Mutations in a minibinder designed against a PemK/MazF family toxin

The target was a type II toxin-antitoxin system PemK/MazF family toxin from Chloroflexota.

Target sequence: MLERGDIVLARFPFTDRTGTKVRPVLILAEVPGPHRDFLVMFISSQLKQALAGINVILDTAHPAFLRTGLKTASVFKVAKVASLSESLIVGPIGQLDDEMFQVLIGRLVHLLQTGQLPTAD

Starting binder sequence: MPVFDFKSKEDFRRYLLDLLEEYERWFRSGEMSREEYEWFARQASKMLEALEEGKIVVSPYDD

Folding the sequences together gives this model.
Amino acid sequence: MLERGDIVLARFPFTDRTGTKVRPVLILAEVPGPHRDFLVMFISSQLKQALAGINVILDTAHPAFLRTGLKTASVFKVAKVASLSESLIVGPIGQLDDEMFQVLIGRLVHLLQTGQLPTAD
Amino acid sequence: MPVFDFKSKEDFRRYLLDLLEEYERWFRSGEMSREEYEWFARQASKMLEALEEGKIVVSPYDD
Repeated sequence: MLERGDIVLARFPFTDRTGTKVRPVLILAEVPGPHRDFLVMFISSQLKQALAGINVILDTAHPAFLRTGLKTASVFKVAKVASLSESLIVGPIGQLDDEMFQVLIGRLVHLLQTGQLPTAD
Repeated sequence: MPVFDFKSKEDFRRYLLDLLEEYERWFRSGEMSREEYEWFARQASKMLEALEEGKIVVSPYDD
């Protein structure tokens, strides 16, 4: 069963009209309802997309990287959240450790509550 | 391509096989429990099966 903190591969059909691209996303929560939808956070290998004070970079040497199933250093894009149908999820590939998951959740919650990104200090 | 993309069916198959090897190594080293290993290995195997049955379409990325 897919759980919070799982890293899964998902299809992005609206970004590829001739087929689907498969990308990793982080499961944040299951959305209650008649269909199984999941709230997810986007993950990118483009480290230039890491904005200071917002996104979290997980490089291959970081202890939290070990069990993620990711191929290379990655950016967790805290402000890039979506609701995806279970039908777009190909399958889980790994997990983010609980400490890092709570860091990401804390940054997202702060943004939602204040309209501002957490900055240094 | 700077993103986490698969260029072909064979590229995705290779990734899944490598993932299974990583899970086995972590299980043997104690980094992954038996329960965790069985769960993730089963999921990766299901994805491999779906890929071979044509239920997962891997397309080249667009420029």

All structures and effects described here were computed from models of the binding interface, and none was measured.

The first mutant changed V to A at position 3, W to M at position 26 and V to E at position 57. Binder V3 and V57 had made backbone hydrogen bonds to target S45 and T20, respectively, and W26 had rested on target L66 and R67. Predicted binding was improved, and this mutant became the parent. M26 kept both contacts with a slimmer, more flexible side chain, while the two hydrogen bonds were lost, so the contacts do not explain the gain.

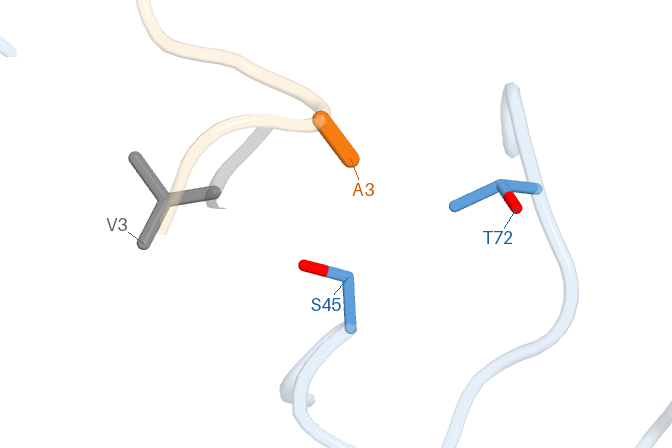
V to A at position 3 near target S45 and T72, with the old side chain gray, the new one orange and target residues blue, as in all close-ups. Dashes in these pictures mark polar contacts in a single prediction; some don't hold up in repeat predictions, and the text doesn't count them.

The second mutant changed A to W at position 3, W to M at 39, P to Y at 60 and Y to Q at 61. Binder A3 had grazed target S45, K71 and T72, W39 had contacted target M1, Y61 had lain against target K21, and P60 had no lasting partner. The set was computed to be unfavorable. No reliable pose emerged, although crowding by tryptophan at position 3 is one possible cause.

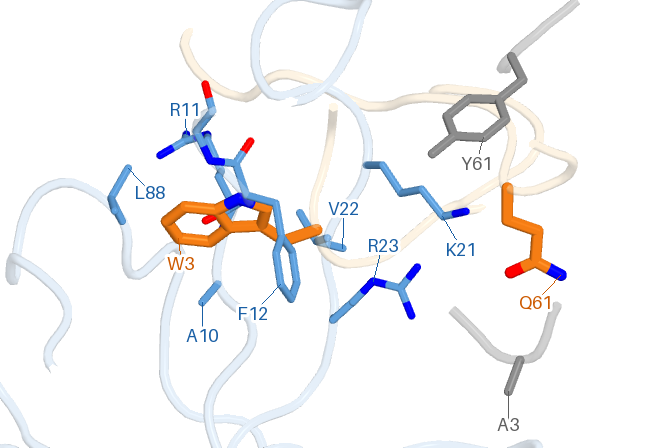
A to W at position 3 and Y to Q at 61, overlaid on the parent's pose near target R11, K21, V22 and R23.

The third mutant changed F to M at position 4, F to W at 40 and Q to K at 43. Binder F4 had sat among target L9, P24, L70, K71 and I93, F40 against target I93 and G94, and Q43 against target P92. Predicted affinity fell sharply, and the binder could not be placed with confidence. A charge beside the nonpolar proline may have been costly, but it was not tested alone.

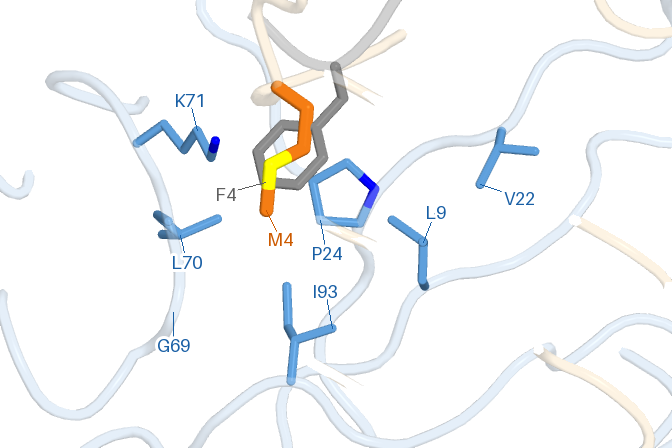
F to M at position 4 among target L9, P24, L70 and I93.

The fourth mutant changed M to S at position 1, F to Y at 4, F to W at 12 and E to F at 57. Besides the F4 site, these involved a faint contact from binder M1 to target S45 and Q46, and one from F12 to target L9; E57 had none that persisted. The mutations were predicted to diminish binding greatly, and the pose was uncertain. Enlarging both aromatic residues around target L9 may have overfilled that region.

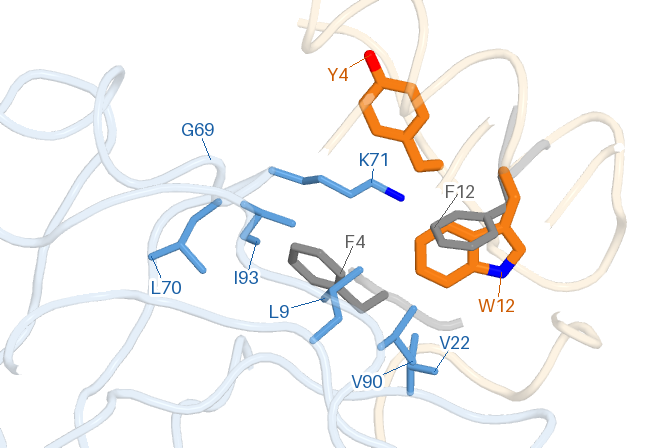
F to Y at position 4 and F to W at 12, overlaid on the parent's pose near target L9, L70 and I93.

The fifth mutant paired F to Y at position 4 with F to R at 12, replacing two rings that had touched target L9. Predicted binding was severely reduced, again without a dependable pose. A hydroxyl and a charge probably both suit this hydrophobic patch poorly. Tyrosine at position 4 was shared with the fourth mutant, but position 12 changed each time too.

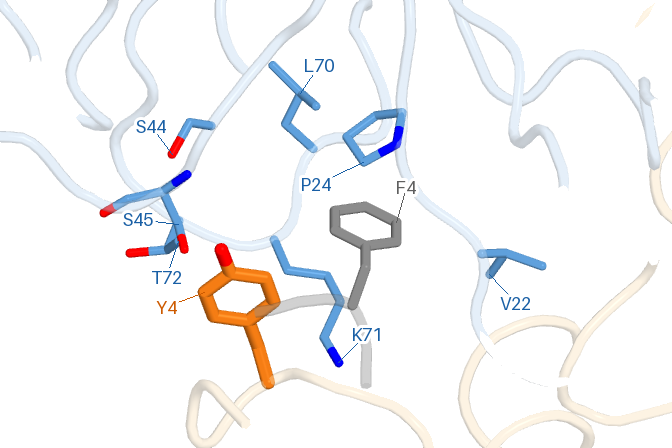
F to Y at position 4, overlaid on the parent's pose near target P24, L70 and K71.

The sixth mutant changed Y to M at position 23, M to F at 32 and Y to V at 61. Binder Y23 had hydrogen bonded to the backbone of target I93, M32 had skimmed target R67, and Y61 had contacted target K21. Predicted binding was essentially unchanged, and the parent was kept. M23 and V61 only brushed their partners, whereas F32 settled against R67, perhaps offsetting those losses.

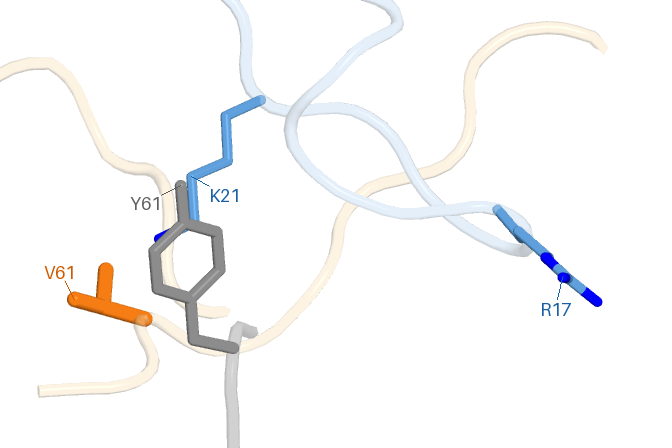
Y to V at position 61 near target R17 and K21.

The seventh mutant changed E to D at position 22 and S to G at 59. Binder E22 had leaned on target L66, and S59 had lightly touched target T20. Predicted affinity rose substantially, making this the new parent. D22 stayed against L66 and added a salt bridge to target K71, G59 formed a backbone-to-backbone hydrogen bond with target K21, and binder F40 gained contact with target Q95. The shorter acid may have positioned its charge better, and glycine may have freed the loop to approach, though their contributions cannot be separated.

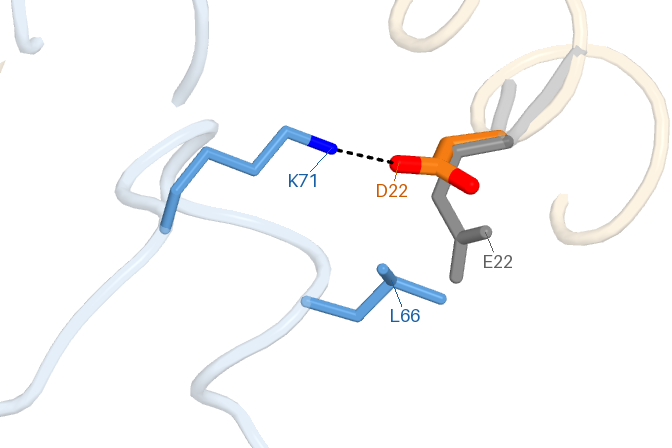
E to D at position 22 beside target L66 and K71.

The eighth mutant changed F to M at position 4, D to N at 5, F to M at 12 and Y to S at 61. Binder F4 had contacted target L9, P24, L70 and I93 and made a backbone hydrogen bond to target T20, which D5 only grazed. F12 had touched target L9, and Y61 had contacted target T15 and paired backbones with target G19. Together the mutations were predicted to boost binding, and all were carried into the parent. N5 now hydrogen bonded to T20, a plausible source of the gain, since the rest shed contacts: M4 retained P24 and L70, M12 scarcely reached L9, and S61 disengaged. Methionine at position 4, also present in the third mutant, was thus acceptable in this setting.

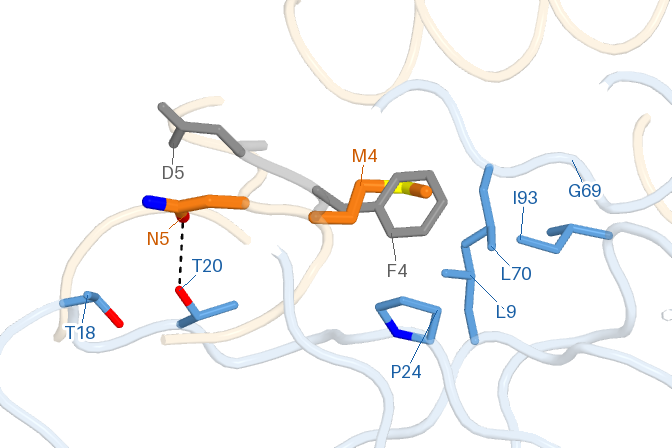
F to M at position 4 and D to N at 5 near target T20, P24 and L70.

The ninth mutant changed S to N at position 8, which had no stable target contact, and F to W at 40, which had covered target I93, G94 and Q95. Predicted affinity held about level, and the parent stood. W40 extended to target P92 and binder M1 gained backbone hydrogen bonds to target S45, but binder W39 lost target M1. This strand surface apparently had room for a larger ring, which casts more suspicion on lysine at position 43 in the third mutant.

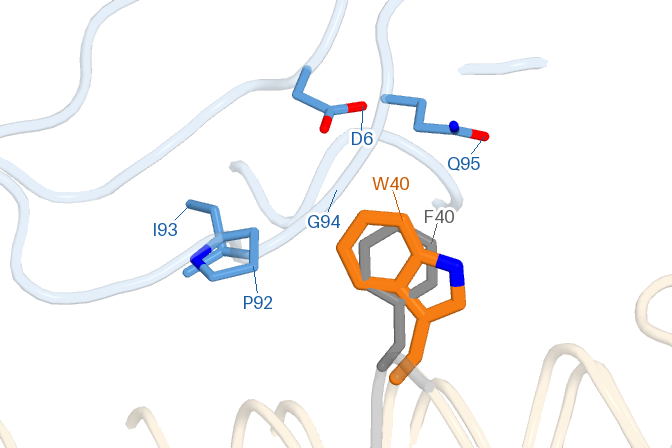
F to W at position 40 against target P92, I93, G94 and Q95.

The tenth mutant changed F to Y at position 6 and D to E at 18. Binder F6 had lain on target L9 and V22, and D18 had just reached target K71. The pair was computed to be unfavorable. Y6 lost V22 and E18 remained marginal, although binder M12 and L19 gained contacts with target L9 and G69, respectively. The added hydroxyl may have displaced the ring from its nonpolar site.

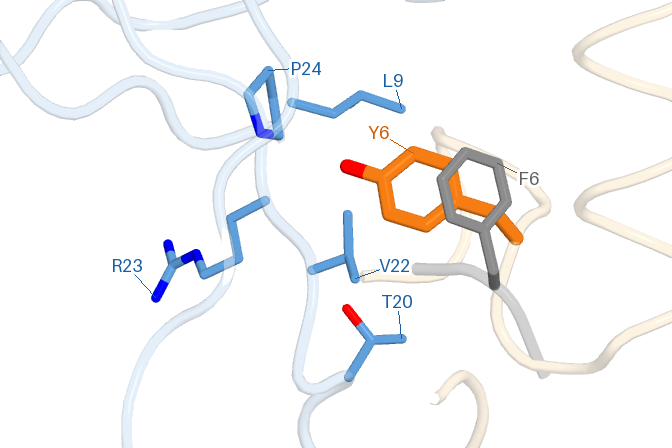
F to Y at position 6 near target L9 and V22.

The eleventh mutant changed D to E at position 18, L to F at 19 and E to D at 36. Binder D18 had grazed target K71, L19 had rested on target I93, and E36 had formed a salt bridge with target R67. Predicted binding was greatly reduced. E18 gained a salt bridge to K71, F19 stayed on I93 and binder Y23 bonded to the R67 backbone, but D36 lost the target. Aspartate was probably too short to reach the arginine, though the bulk of F19 may also have mattered.

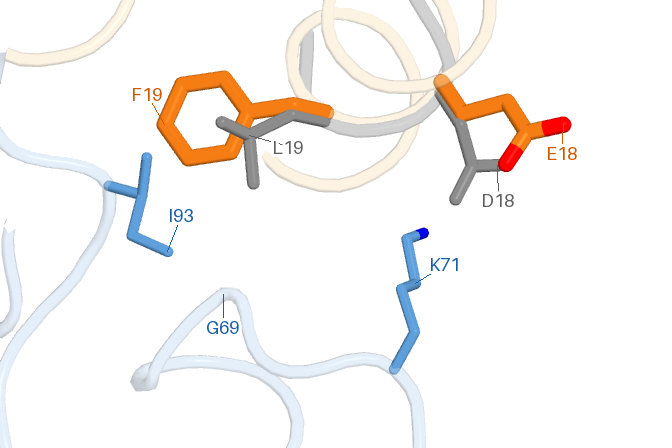
L to F at position 19 and D to E at 18 near target G69, K71 and I93.

The twelfth mutant changed Y to W at position 23 and M to F at 32, where the old residues had bonded to the backbone of target I93 and skimmed target R67, respectively. Predicted affinity fell. W23 touched I93 without the hydrogen bond, F32 lay against R67, and binder P2 gained target T18. The sixth mutant had carried F32 and lacked that bond at no net cost, so the bulk of tryptophan is a likelier cause, with the caveat that the parents differed.

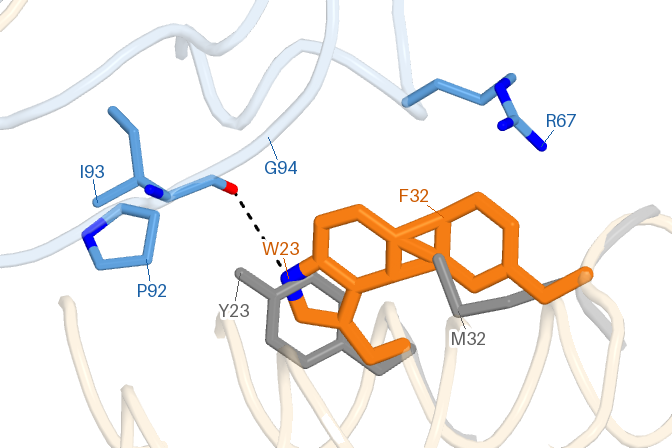
Y to W at position 23 and M to F at 32 near target R67 and I93.

The thirteenth mutant changed Q to I at position 43, M to Y at 47, K to Y at 55 and S to L at 61. Binder Q43 had contacted target P92, M47 had covered target V90 and G91, K55 had brushed target R11, and S61 had no regular partner. This combination was computed to be highly unfavorable and gave no credible pose. Branched or aromatic side chains may fit this strand less readily than flexible ones.

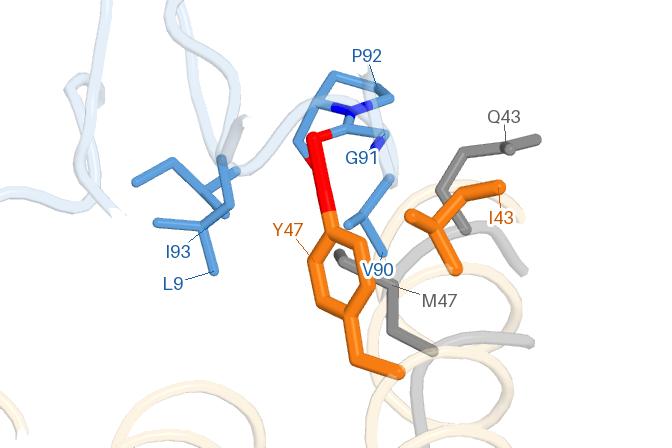
M to Y at position 47 and Q to I at 43 near target V90, G91 and P92.

The fourteenth mutant changed Y to M at position 15, M to H at 26 and E to M at 36. Binder Y15 had hydrogen bonded to the backbone of target G69 while lying against target K71 and I93, M26 had contacted target L66 and R67, and E36 had paired with R67. Predicted affinity dropped steeply, and the placement was unreliable. Methionine could supply neither the hydroxyl nor the charge, so two polar anchors were presumably lost together.

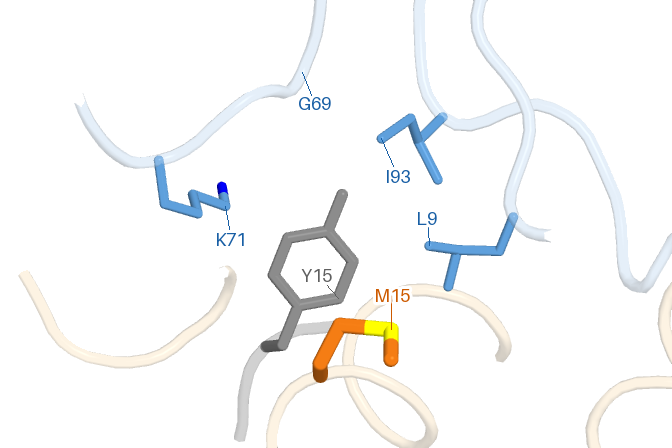
Y to M at position 15 among target L9, G69, K71 and I93.

The fifteenth mutant changed M to R at position 1 and Y to L at 15. Binder M1 had made a backbone hydrogen bond to target S44 and touched target Q46, while Y15 had engaged target G69, K71 and I93. The pair was predicted to diminish binding markedly. R1 came away from the target, and L15 contacted target L9 and K71 but lost G69 and I93. Binder M4 and L19 gained nearby contacts, yet nonpolar packing seemingly could not replace the lost hydrogen bonds.

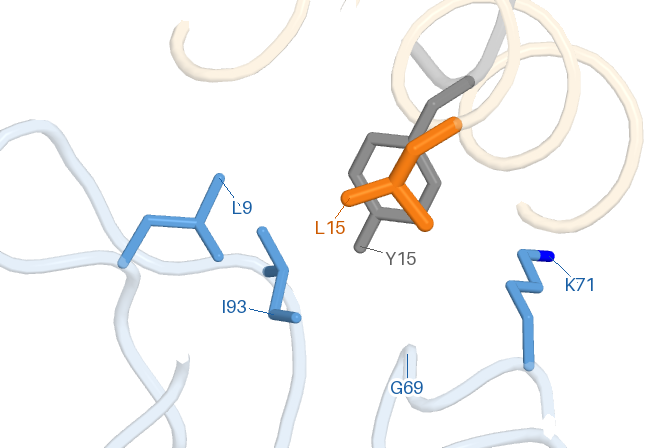
Y to L at position 15 among target L9, G69, K71 and I93.

The sixteenth mutant changed E to V at position 31, E to Y at 36 and G to A at 59. Both binder glutamates had held target R67, through a backbone hydrogen bond and a salt bridge, respectively, and G59 had grazed target G19 and K21. Predicted binding was much reduced. V31 disengaged, Y36 lay on target Q95, A59 remained peripheral, and binder D22 lost target L66. Releasing R67 was the probable cause, in line with the other mutants lacking E36.

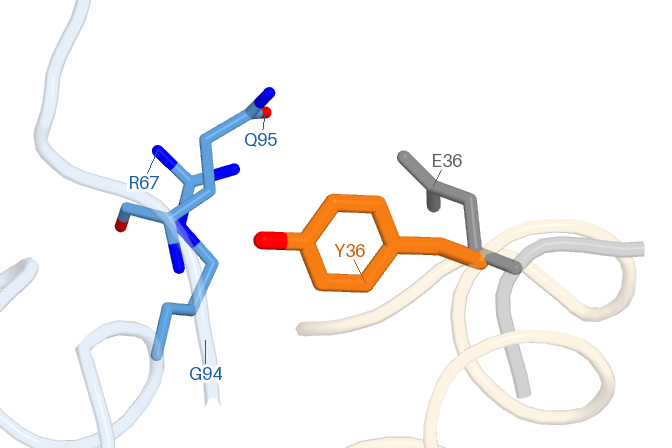
E to Y at position 36 near target R67, G94 and Q95.

The seventeenth mutant changed F to H at position 6, M to Q at 12 and R to E at 25. Binder F6 had contacted target L9 and V22, while M12 and R25 had only skirted target L9 and L66, respectively. The mutations were computed to be strongly unfavorable, and no convincing pose was found. Polar groups around L9 may have weakened hydrophobic packing, although the charge reversal could have contributed.

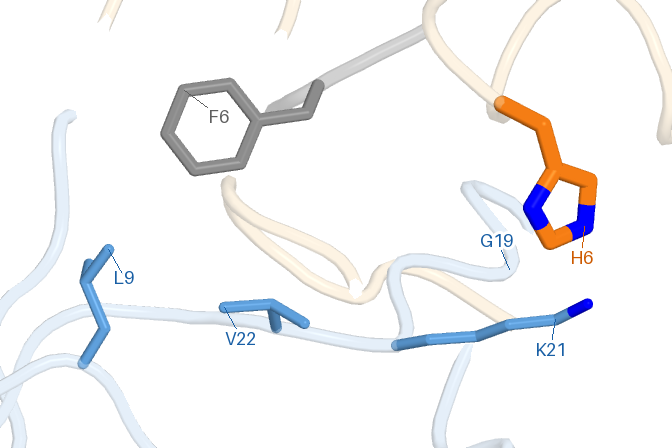
F to H at position 6, overlaid on the parent's pose near target L9 and V22.

The eighteenth mutant changed P to N at position 2 and M to L at 26. Binder P2 had touched target R23 and made a backbone hydrogen bond to target S45, and M26 had rested on target L66 and R67. Predicted binding was about the same, so the parent was retained. N2 lost its contacts and L26 kept both, suggesting that the proline was dispensable and that either aliphatic residue served at position 26.

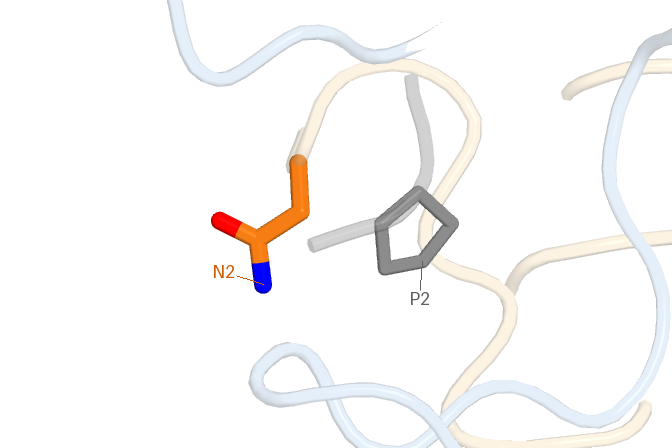
P to N at position 2, with the old binder overlaid on the new pose and no target residue close enough to be drawn.

The best design overall was the eighth mutant, which also carried the mutations of the first and seventh. Its interface was modelled with confidence, and its predicted binding far exceeded that of the starting binder.

Final binder sequence: MPAMNFKSKEDMRRYLLDLLEDYERMFRSGEMSREEYEWFARQASKMLEALEEGKIEVGPSDD

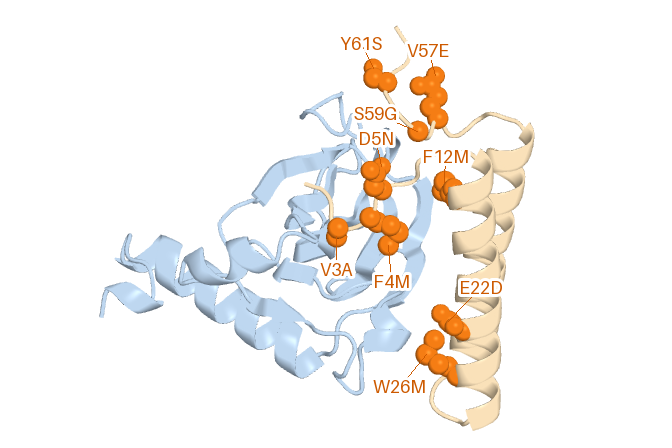
The final complex, with the target pale blue, the binder pale orange and side chains that differ from the start as orange spheres.

Taken together, the predictions favored a hydrophobic interface secured by a few polar anchors, although every mutant combined mutations and individual roles remain inferences. They favored tyrosine at binder position 15, bonded to the backbone of target G69, glutamate at 36 to reach target R67, and aspartate at 22 beside target K71. Asparagine at 5, bonded to target T20, and glycine at 59 also accompanied predicted gains.

The target patch of L9, V22, P24 and L70 was best matched by phenylalanine at binder position 6 and methionine or phenylalanine at 4 and 12. The target stretch from V90 to Q95 was covered by binder L19, Y23, Q43, M47 and an aromatic residue at 40, while methionine or leucine at 26 suited target L66 and R67. The predictions argued against polar or charged substitutions around target L9, tryptophan at binder position 23, replacing Y15, and shortening or neutralizing E36. Additional contacts alone did not reliably improve predicted binding.